# Editing a minibinder against a Halomonas heme NO binding protein

The target was the heme NO binding protein from Halomonas.

Target sequence: MKGMIFVELMNFMDESFGADFTERVIEQADLPNEAAFTTVGNYPSEHAGALVEAASLLADADAAGLCEAFGRYLFQRFEVRFPHLLHRYASARELLDHVQSHIHEEVKVIYPGATPPSVTTHECEGGYIVAYRSHRAFAHIAFGLVQQCIVFYSEHSRVEWCPDSVSDHARFIIRPGTDSDAI

Starting binder: PELTYEEAEAILEEIADSDSGDAGDEAERFLFRFYMSDSFFDSYPDDEDEDEFFEVFDRMARRLLRKARQ

Predicted structure:
């Protein structure tokens, strides 16, 4: 994983729980680099799991919930870093459709032998589904990113897990909010 | 000579921030897609060859510099 994501994870913990908490998380995770991440470095994804597990233990909080909150935080960082790009799309769905259409080509350009993740959007009754499949168990981060994406475009849609979802093979249902009986 | 990853990323960020034309738009999209691919979908293996990855950044930075100078 790239160090940028680890730097954002540290910033997320600082903002959510304070710098003392983050130091305790780093000590608990006992990483080889003592959490000396740089934005350009490349680090094992297991280190992200160790940090989240330590944060979950120290905050007495659900690890999945922390990952979802981190996903929302990451999108807020994208709002700051990529404002022109995000404002080109008219809706969360339009952005999510473009992410899907380009992932396969971009991954193959960078790594011709790669097996890119499967990310698809599908129509369903009253909304659409984002189908997420990856070799890594980051579906809760992806869920948080989708939640905040919807908030950014000022939509009142809800994001729900399909019952069969697991961390590396998940479907998110996006539907209009409970406002369906409005006149 | 090849750019380091840090040099290539810095060039792409500068183009994205300062060029209001097609080169700036492409730089922003490339950086956004890179972070989205890592964050949403984790498209890159943990033990990937960093040199090949850095070469993609080098090629993109050089191409967009030429485009921005037109």
């Amino acid at each position: 994983m790239k160090g940028m994501i680890f730097v954002e994870l540290m910033n997320f913990m600082d903002e959510s729980f304070g710098a003392d908490f983050t130091e305790r998380v780093i000590e608990q995770a006992d990483l080889p680099n003592e959490a000396a991440f740089t934005t350009v470095g490349n680090y094992p994804s297991e280190h992200a799991g160790a940090l989240v597990e330590a944060a979950s233990l120290l905050a007495d909080a659900d690890a999945a919930g922390l990952c979802e909150a981190f996903g929302r935080y990451l999108f807020q960082r994208f709002e700051v870093r990529f404002p022109h790009l995000l404002h080109r799309y008219a809706s969360a769905r339009e952005l999510l459709d473009h992410v899907q259409s380009h992932i396969h080509e971009e991954v193959k350009v960078i790594y011709p032998g790669a097996t890119p993740p499967s990310v698809t959007t599908h129509e369903c009754e009253g909304g659409y589904i984002v189908a997420y499949r990856s070799h890594r168990a980051f579906a809760h981060i992806a869920f948080g990113l989708v939640q905040q994406c919807i908030v950014f475009y000022s939509e009142h849609s809800r994001v729900e897990w399909c019952p069969d979802s697991v961390s590396d093979h998940a479907r998110f249902i996006i539907r209009p909010g409970t406002d369906s009986d409005a006149i | 000579p090849e750019l380091t990853y840090e040099e290539a990323e810095a060039i792409l960020e500068e183009i994205a921030d300062s060029d209001s034309g097609d080169a700036g738009d492409e730089a922003e999209r490339f950086l956004f897609r890179f972070y989205m691919s890592d964050s949403f979908f984790d498209s890159y293996p943990d033990d990937e060859d960093e040199d090949e990855f850095f070469e993609v950044f080098d090629r993109m930075a050089r191409r967009l510099l030429r485009k921005a100078r037109q």

All structures and binding effects described here were predicted computationally rather than measured.

## Step 1: E6Q

E6Q left predicted binding unchanged. Glu6, in the binder's first helix, had rested against target Val40, whereas Gln6 found no stable partner. Elsewhere, binder Ser43 picked up target Pro116. The Val40 contact appeared dispensable at this position, and the starting design remained the running best.

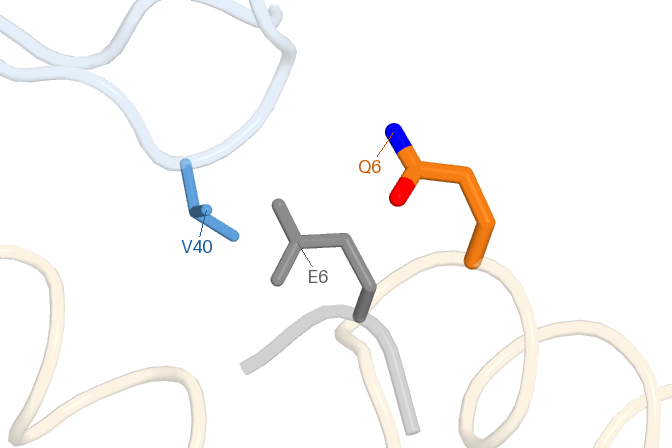
E6Q beside target Val40, with the old side chain in gray, the new one in orange and target residues in blue. These views use one predicted model apiece and draw its polar contacts as dashes; the description keeps to bonds found in a majority of the models.

## Step 2: R29E/E50L

Together, R29E/E50L were predicted to be neutral. Arg29, in the binder's second helix, had lain against target Leu85, close to the like charge of target Arg88. Glu29 kept the leucine contact and hydrogen-bonded to target His98, an apparently better match that brought no net gain. In the third helix, Glu50 had only grazed target Asn42, and Leu50 only grazed target Lys2. Neither edit was kept.

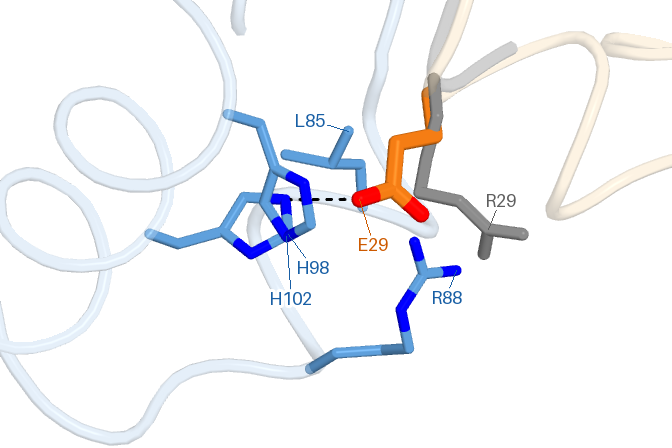
R29E with target Leu85, Arg88, His98 and His102.

## Step 3: E28R

Predicted binding was weaker with E28R. Glu28, in the binder's second helix, had packed against target Phe82, His84 and Leu85 and hydrogen-bonded to the backbone of the latter two. A carboxylate can accept hydrogen bonds from backbone amides, which an arginine side chain cannot. That may explain the loss, although the variant could not be placed reliably on the target. Glu28 stayed.

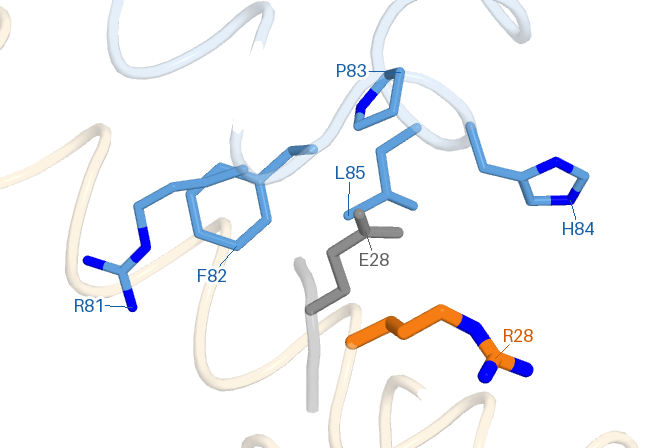
E28R with target Arg81, Phe82, Pro83, His84 and Leu85.

## Step 4: F41Y/F53Y

F41Y/F53Y was computed to be unfavorable and was dropped. Binder Phe41, in the loop after the second helix, had sat among target Val99, Ile103, Pro117, Val119 and Tyr132, with a backbone hydrogen bond to Ser134. Phe53, in the third helix, had contacted target Lys2, Ile110 and Tyr111. A hydroxyl could be costly in the largely apolar pocket around binder Phe41, but the variant's binding mode was uncertain and neither edit could be blamed alone.

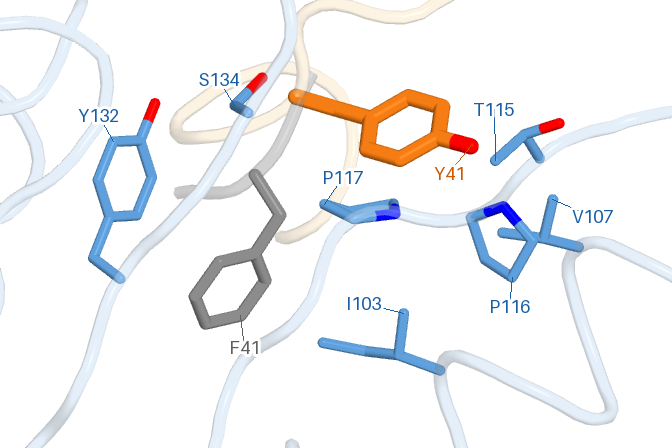
F41Y laid onto the earlier pose, with target Ile103, Val107, Pro117, Tyr132 and neighbors.

## Step 5: E28M

E28M reduced predicted binding, again leaving no trustworthy model of the complex. Methionine could in principle pack against target Phe82 and Leu85, but it is a poor substitute for a carboxylate in hydrogen bonding. As with arginine, the result suggested that a long side chain was not enough here, and the running best kept its glutamate.

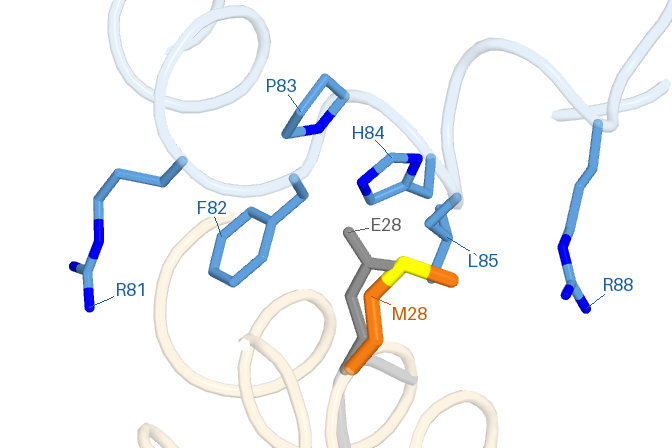
E28M laid onto the earlier pose, with target Arg81 through Leu85 and Arg88.

## Step 6: S43I

S43I made no appreciable difference to predicted binding. Binder Ser43 had touched target Pro117, while Ile43 reached from the loop to target Ile103 and Val107, suitable partners for an aliphatic group. Binder Asp38 and Phe41 gained backbone hydrogen bonds to the target, but binder Phe53 came away from target Ile110 and Tyr111. The gains and losses may have cancelled, and the edit was not retained.

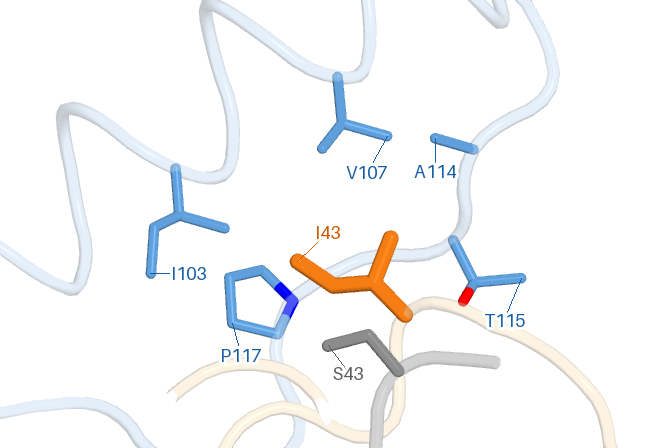
S43I with target Ile103, Val107, Ala114, Thr115 and Pro117.

## Step 7: L31Y/F41D

With L31Y/F41D, predicted binding was much weaker, and no dependable pose emerged. Leu31, in the binder's second helix, had packed against target Phe82, and tyrosine would need more room. Asp41 replaced the ring in the target's apolar pocket with a small, charged group that would be expensive to bury. Either edit could have contributed, and both were discarded.

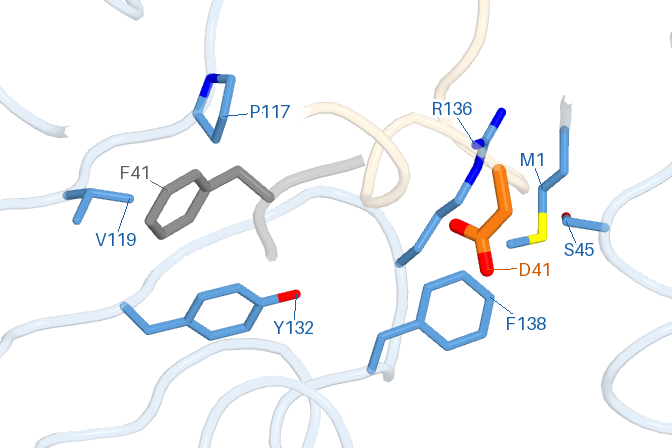
F41D laid onto the earlier pose, with target Pro117, Val119, Tyr132, Arg136 and neighbors.

## Step 8: E13R/R33S

The predicted effect of E13R/R33S was neutral. Binder Glu13, in the first helix, had formed a salt bridge with target Arg81, while Arg13 made no lasting contact. Binder Arg33, in the second helix, had hydrogen-bonded to target His102 and paired with Glu106, and Ser33 merely touched that glutamate. These polar interactions probably contributed little, as often happens where water competes for them. The running best was unaltered.

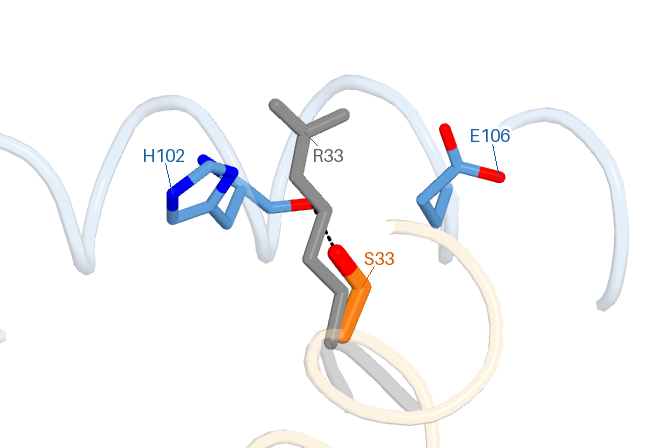
R33S with target His102 and Glu106.

## Step 9: F54D

F54D improved predicted binding and became the running best. Phe54, in the binder's third helix, had no consistent contact with the target, whereas Asp54 formed a salt bridge with target Lys2. The pose also shifted: binder Arg33 gained target His98 and Val99, while binder Phe41 lost Ile103 and Pro117, and binder Glu28 lost its bond to the His84 backbone. The new charge pair was a plausible source of the gain, although repositioning may have shared in it.

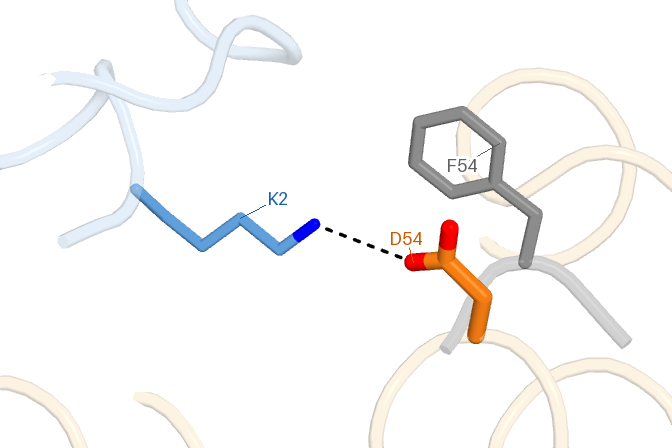
F54D with target Lys2.

## Step 10: D38M

Added to that design, D38M was predicted to be beneficial and was carried forward. Asp38, late in the binder's second helix, had held target Arg136 through a salt bridge and a backbone hydrogen bond. Met38 instead packed against target Lys2 and Met4. The binder moved again, restoring Glu28's contacts with target His84. Flexible apolar packing near the target's N-terminus seemed to be worth more here than the ion pair.

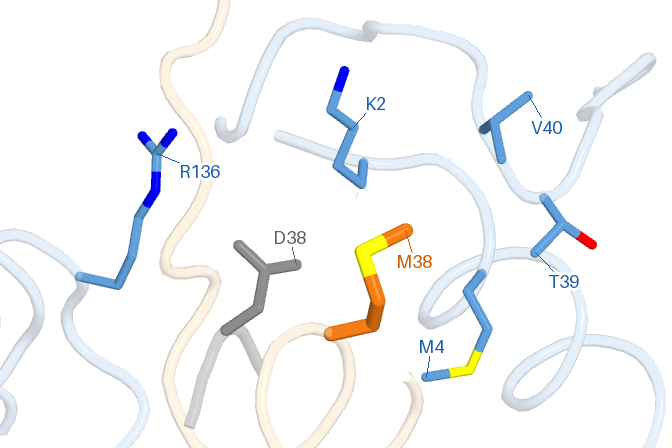
D38M with target Lys2, Met4, Thr39, Val40 and Arg136.

## Step 11: R29E

Tested alone on the new running best, R29E left predicted binding about where it was. Binder Glu29 still lay against target Leu85, this time hydrogen-bonding to His102, and binder Phe34 and Tyr44 gained contact with target Ile110. As in step 2, removing the positive charge near target Arg88 did not pay, suggesting that any repulsion was mild. Arg29 stayed.

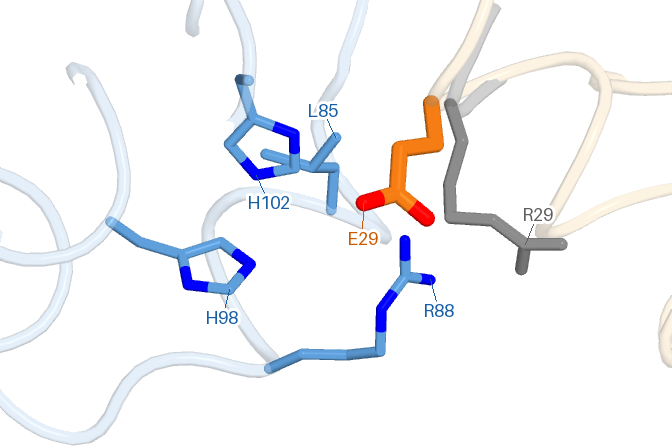
R29E with target Leu85, Arg88, His98 and His102.

## Step 12: L31F

L31F was computed to be strongly unfavorable and was rejected. Binder Phe31 packed against target Phe82, just as leucine had. Binder Tyr35 lost target Arg81, and binder Asp46 lost a backbone hydrogen bond to target Asn42, but these changes hardly explained so large an effect. Both variants with an aromatic residue at position 31 had now fared poorly, hinting at limited room for a ring.

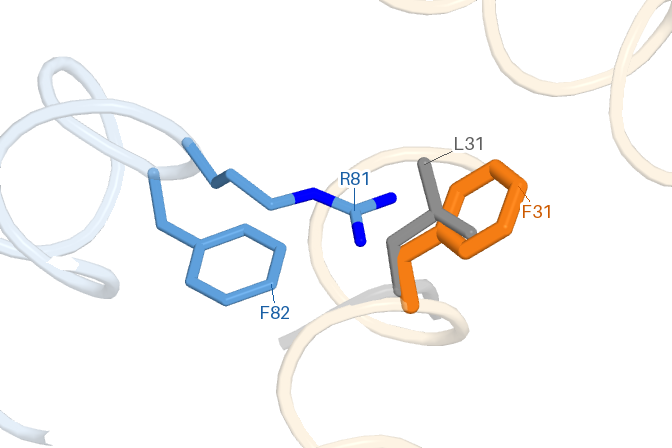
L31F with target Arg81 and Phe82.

## Step 13: F34M/Y44W

Predicted binding was stronger with F34M/Y44W, which became the running best. In the binder's loop, Tyr44 had contacted target Lys2 and Tyr111, whereas Trp44 lay against target Ile103, Val107, Pro116 and Pro117, an apolar surface well suited to a broad indole. In the second helix, Phe34 had touched target Thr39, and Met34 had no steady partner. The pose shifted, bringing binder Phe32 onto target Leu95 and taking binder Glu28 off His84. Tryptophan offered the more obvious explanation, but it was not tested alone.

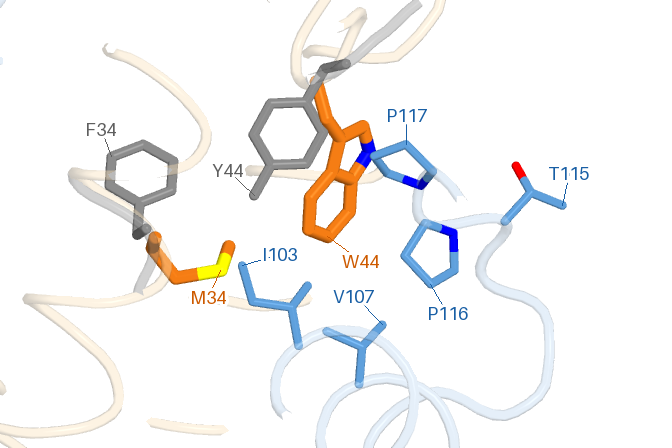
Y44W/F34M with target Ile103, Val107, Thr115, Pro116 and Pro117, the old binder laid onto the new pose.

## Step 14: D42P/E52A

D42P/E52A was expected to enhance affinity, and both edits joined the running best. By now, binder Asp42 made only glancing contact with target Tyr132 and Ser134. Pro42 packed against target Ile5 and Phe138 and may also have stiffened the loop. In the third helix, Glu52 had contacted target Tyr111, Ala114 and Thr115, hydrogen-bonding to the threonine, and Ala52 kept only Tyr111. Binder Phe32 also gained target Tyr89, while binder Leu31 left Phe82. The added apolar packing may have outweighed the lost contacts, though the two edits could not be separated.

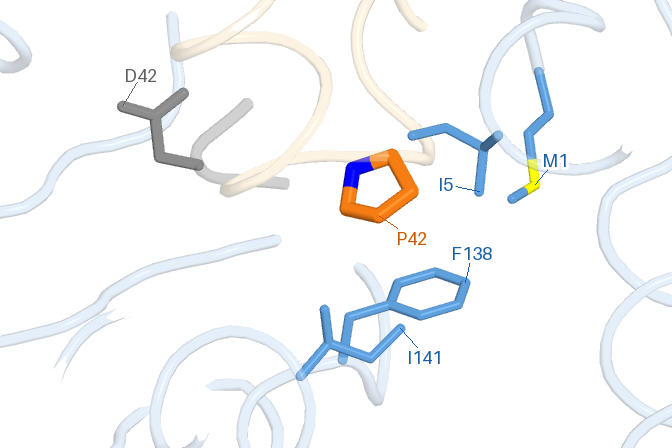
D42P with target Met1, Ile5, Phe138 and Ile141, the old binder laid onto the new pose.

## Step 15: M60I

M60I was predicted to be deleterious. Both Met60 and Ile60, in the binder's third helix, only brushed target Glu106. Binder Arg33 and Tyr35 even gained contacts, with target His98 and Arg81 respectively, so the interface did not account for the result. A beta-branched side chain may have suited the helix or the binder's own packing less well. Methionine was retained.

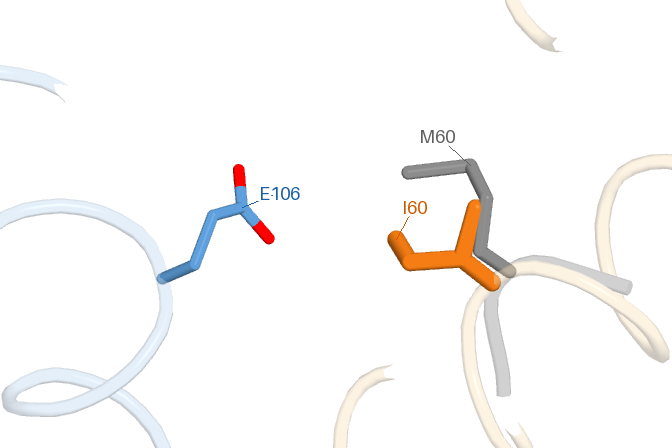
M60I with target Glu106.

## Step 16: E6D/P45F

Predicted binding was reduced by E6D/P45F. Binder Asp6 touched target Val40 as glutamate had. In the loop, Pro45 had no regular partner, and Phe45 reached target Val107. However, binder Glu9, Met34 and Ser37 lost target Val40, His102 and Ile103 respectively. Removing the proline might have loosened the loop, or aspartate might have weakened the first helix. Neither edit was adopted.

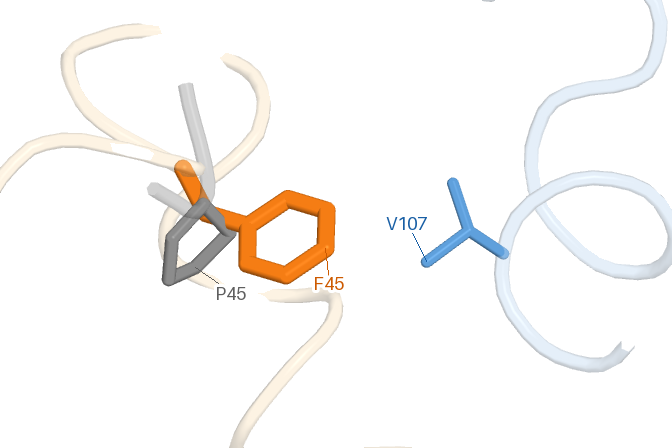
P45F with target Val107.

## Step 17: E28D/D46T

E28D/D46T was expected to reduce affinity and was set aside. Binder Asp28 still hydrogen-bonded to target His84 and formed a salt bridge with Arg81, but lacked glutamate's packing against Phe82, His84 and Leu85. In the loop, Asp46 had just reached target His135, and Thr46 had no stable contact. Taken with the arginine and methionine variants, this suggested that position 28 needed both glutamate's reach and its carboxylate, although D46T may have contributed.

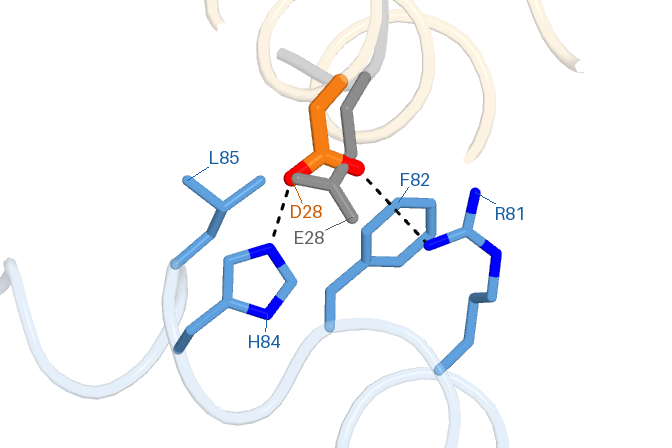
E28D with target Arg81, Phe82, His84 and Leu85.

## The final design and what the target wants

The best design overall came from step 14 and carried F34M/D38M/D42P/Y44W/E52A/F54D. Its predicted binding was much stronger than the starting design's, and its interface was modelled with confidence.

Final binder: PELTYEEAEAILEEIADSDSGDAGDEAERFLFRMYMSMSFFPSWPDDEDEDAFDEVFDRMARRLLRKARQ

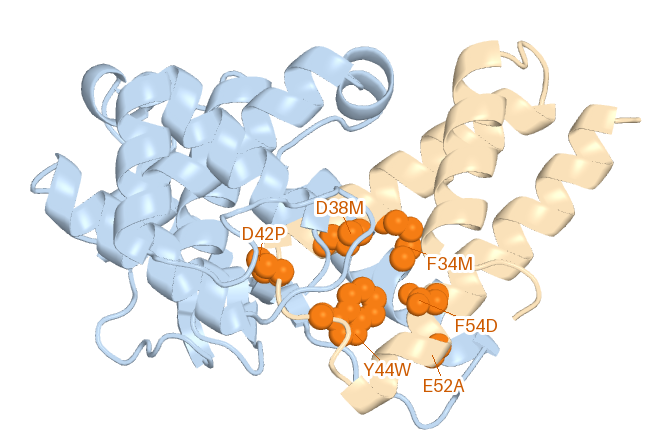
The final complex, with the target in pale blue, the binder in pale orange and side chains that differ from the start as orange spheres.

The predictions favored a largely apolar interface built on the binder's second helix and the following loop. Binder Phe32, Tyr35 and Met36 surrounded target Phe78, and binder Phe40 met target Leu96, Val99, Ala142 and Leu145, although none of these binder positions was varied. In the loop, the favored arrangement was phenylalanine at 41 against target Val119 and Tyr132, proline at 42 against Ile5 and Phe138, and tryptophan at 44 against Ile103, Val107 and Pro117. The last two arrived with partner edits, so their individual value remained an inference.

The clearest single preferences were methionine at binder position 38 and aspartate at 54, both beside target Lys2, and glutamate at 28 against the target's Phe82 to Leu85 segment. Charge swaps or losses at binder positions 13, 29 and 33 made little predicted difference. The predictions argued against an aromatic ring at 31, isoleucine at 60 and any tested replacement of Glu28, and, on the evidence of paired edits only, against a more polar side chain at 41 or phenylalanine in place of Pro45.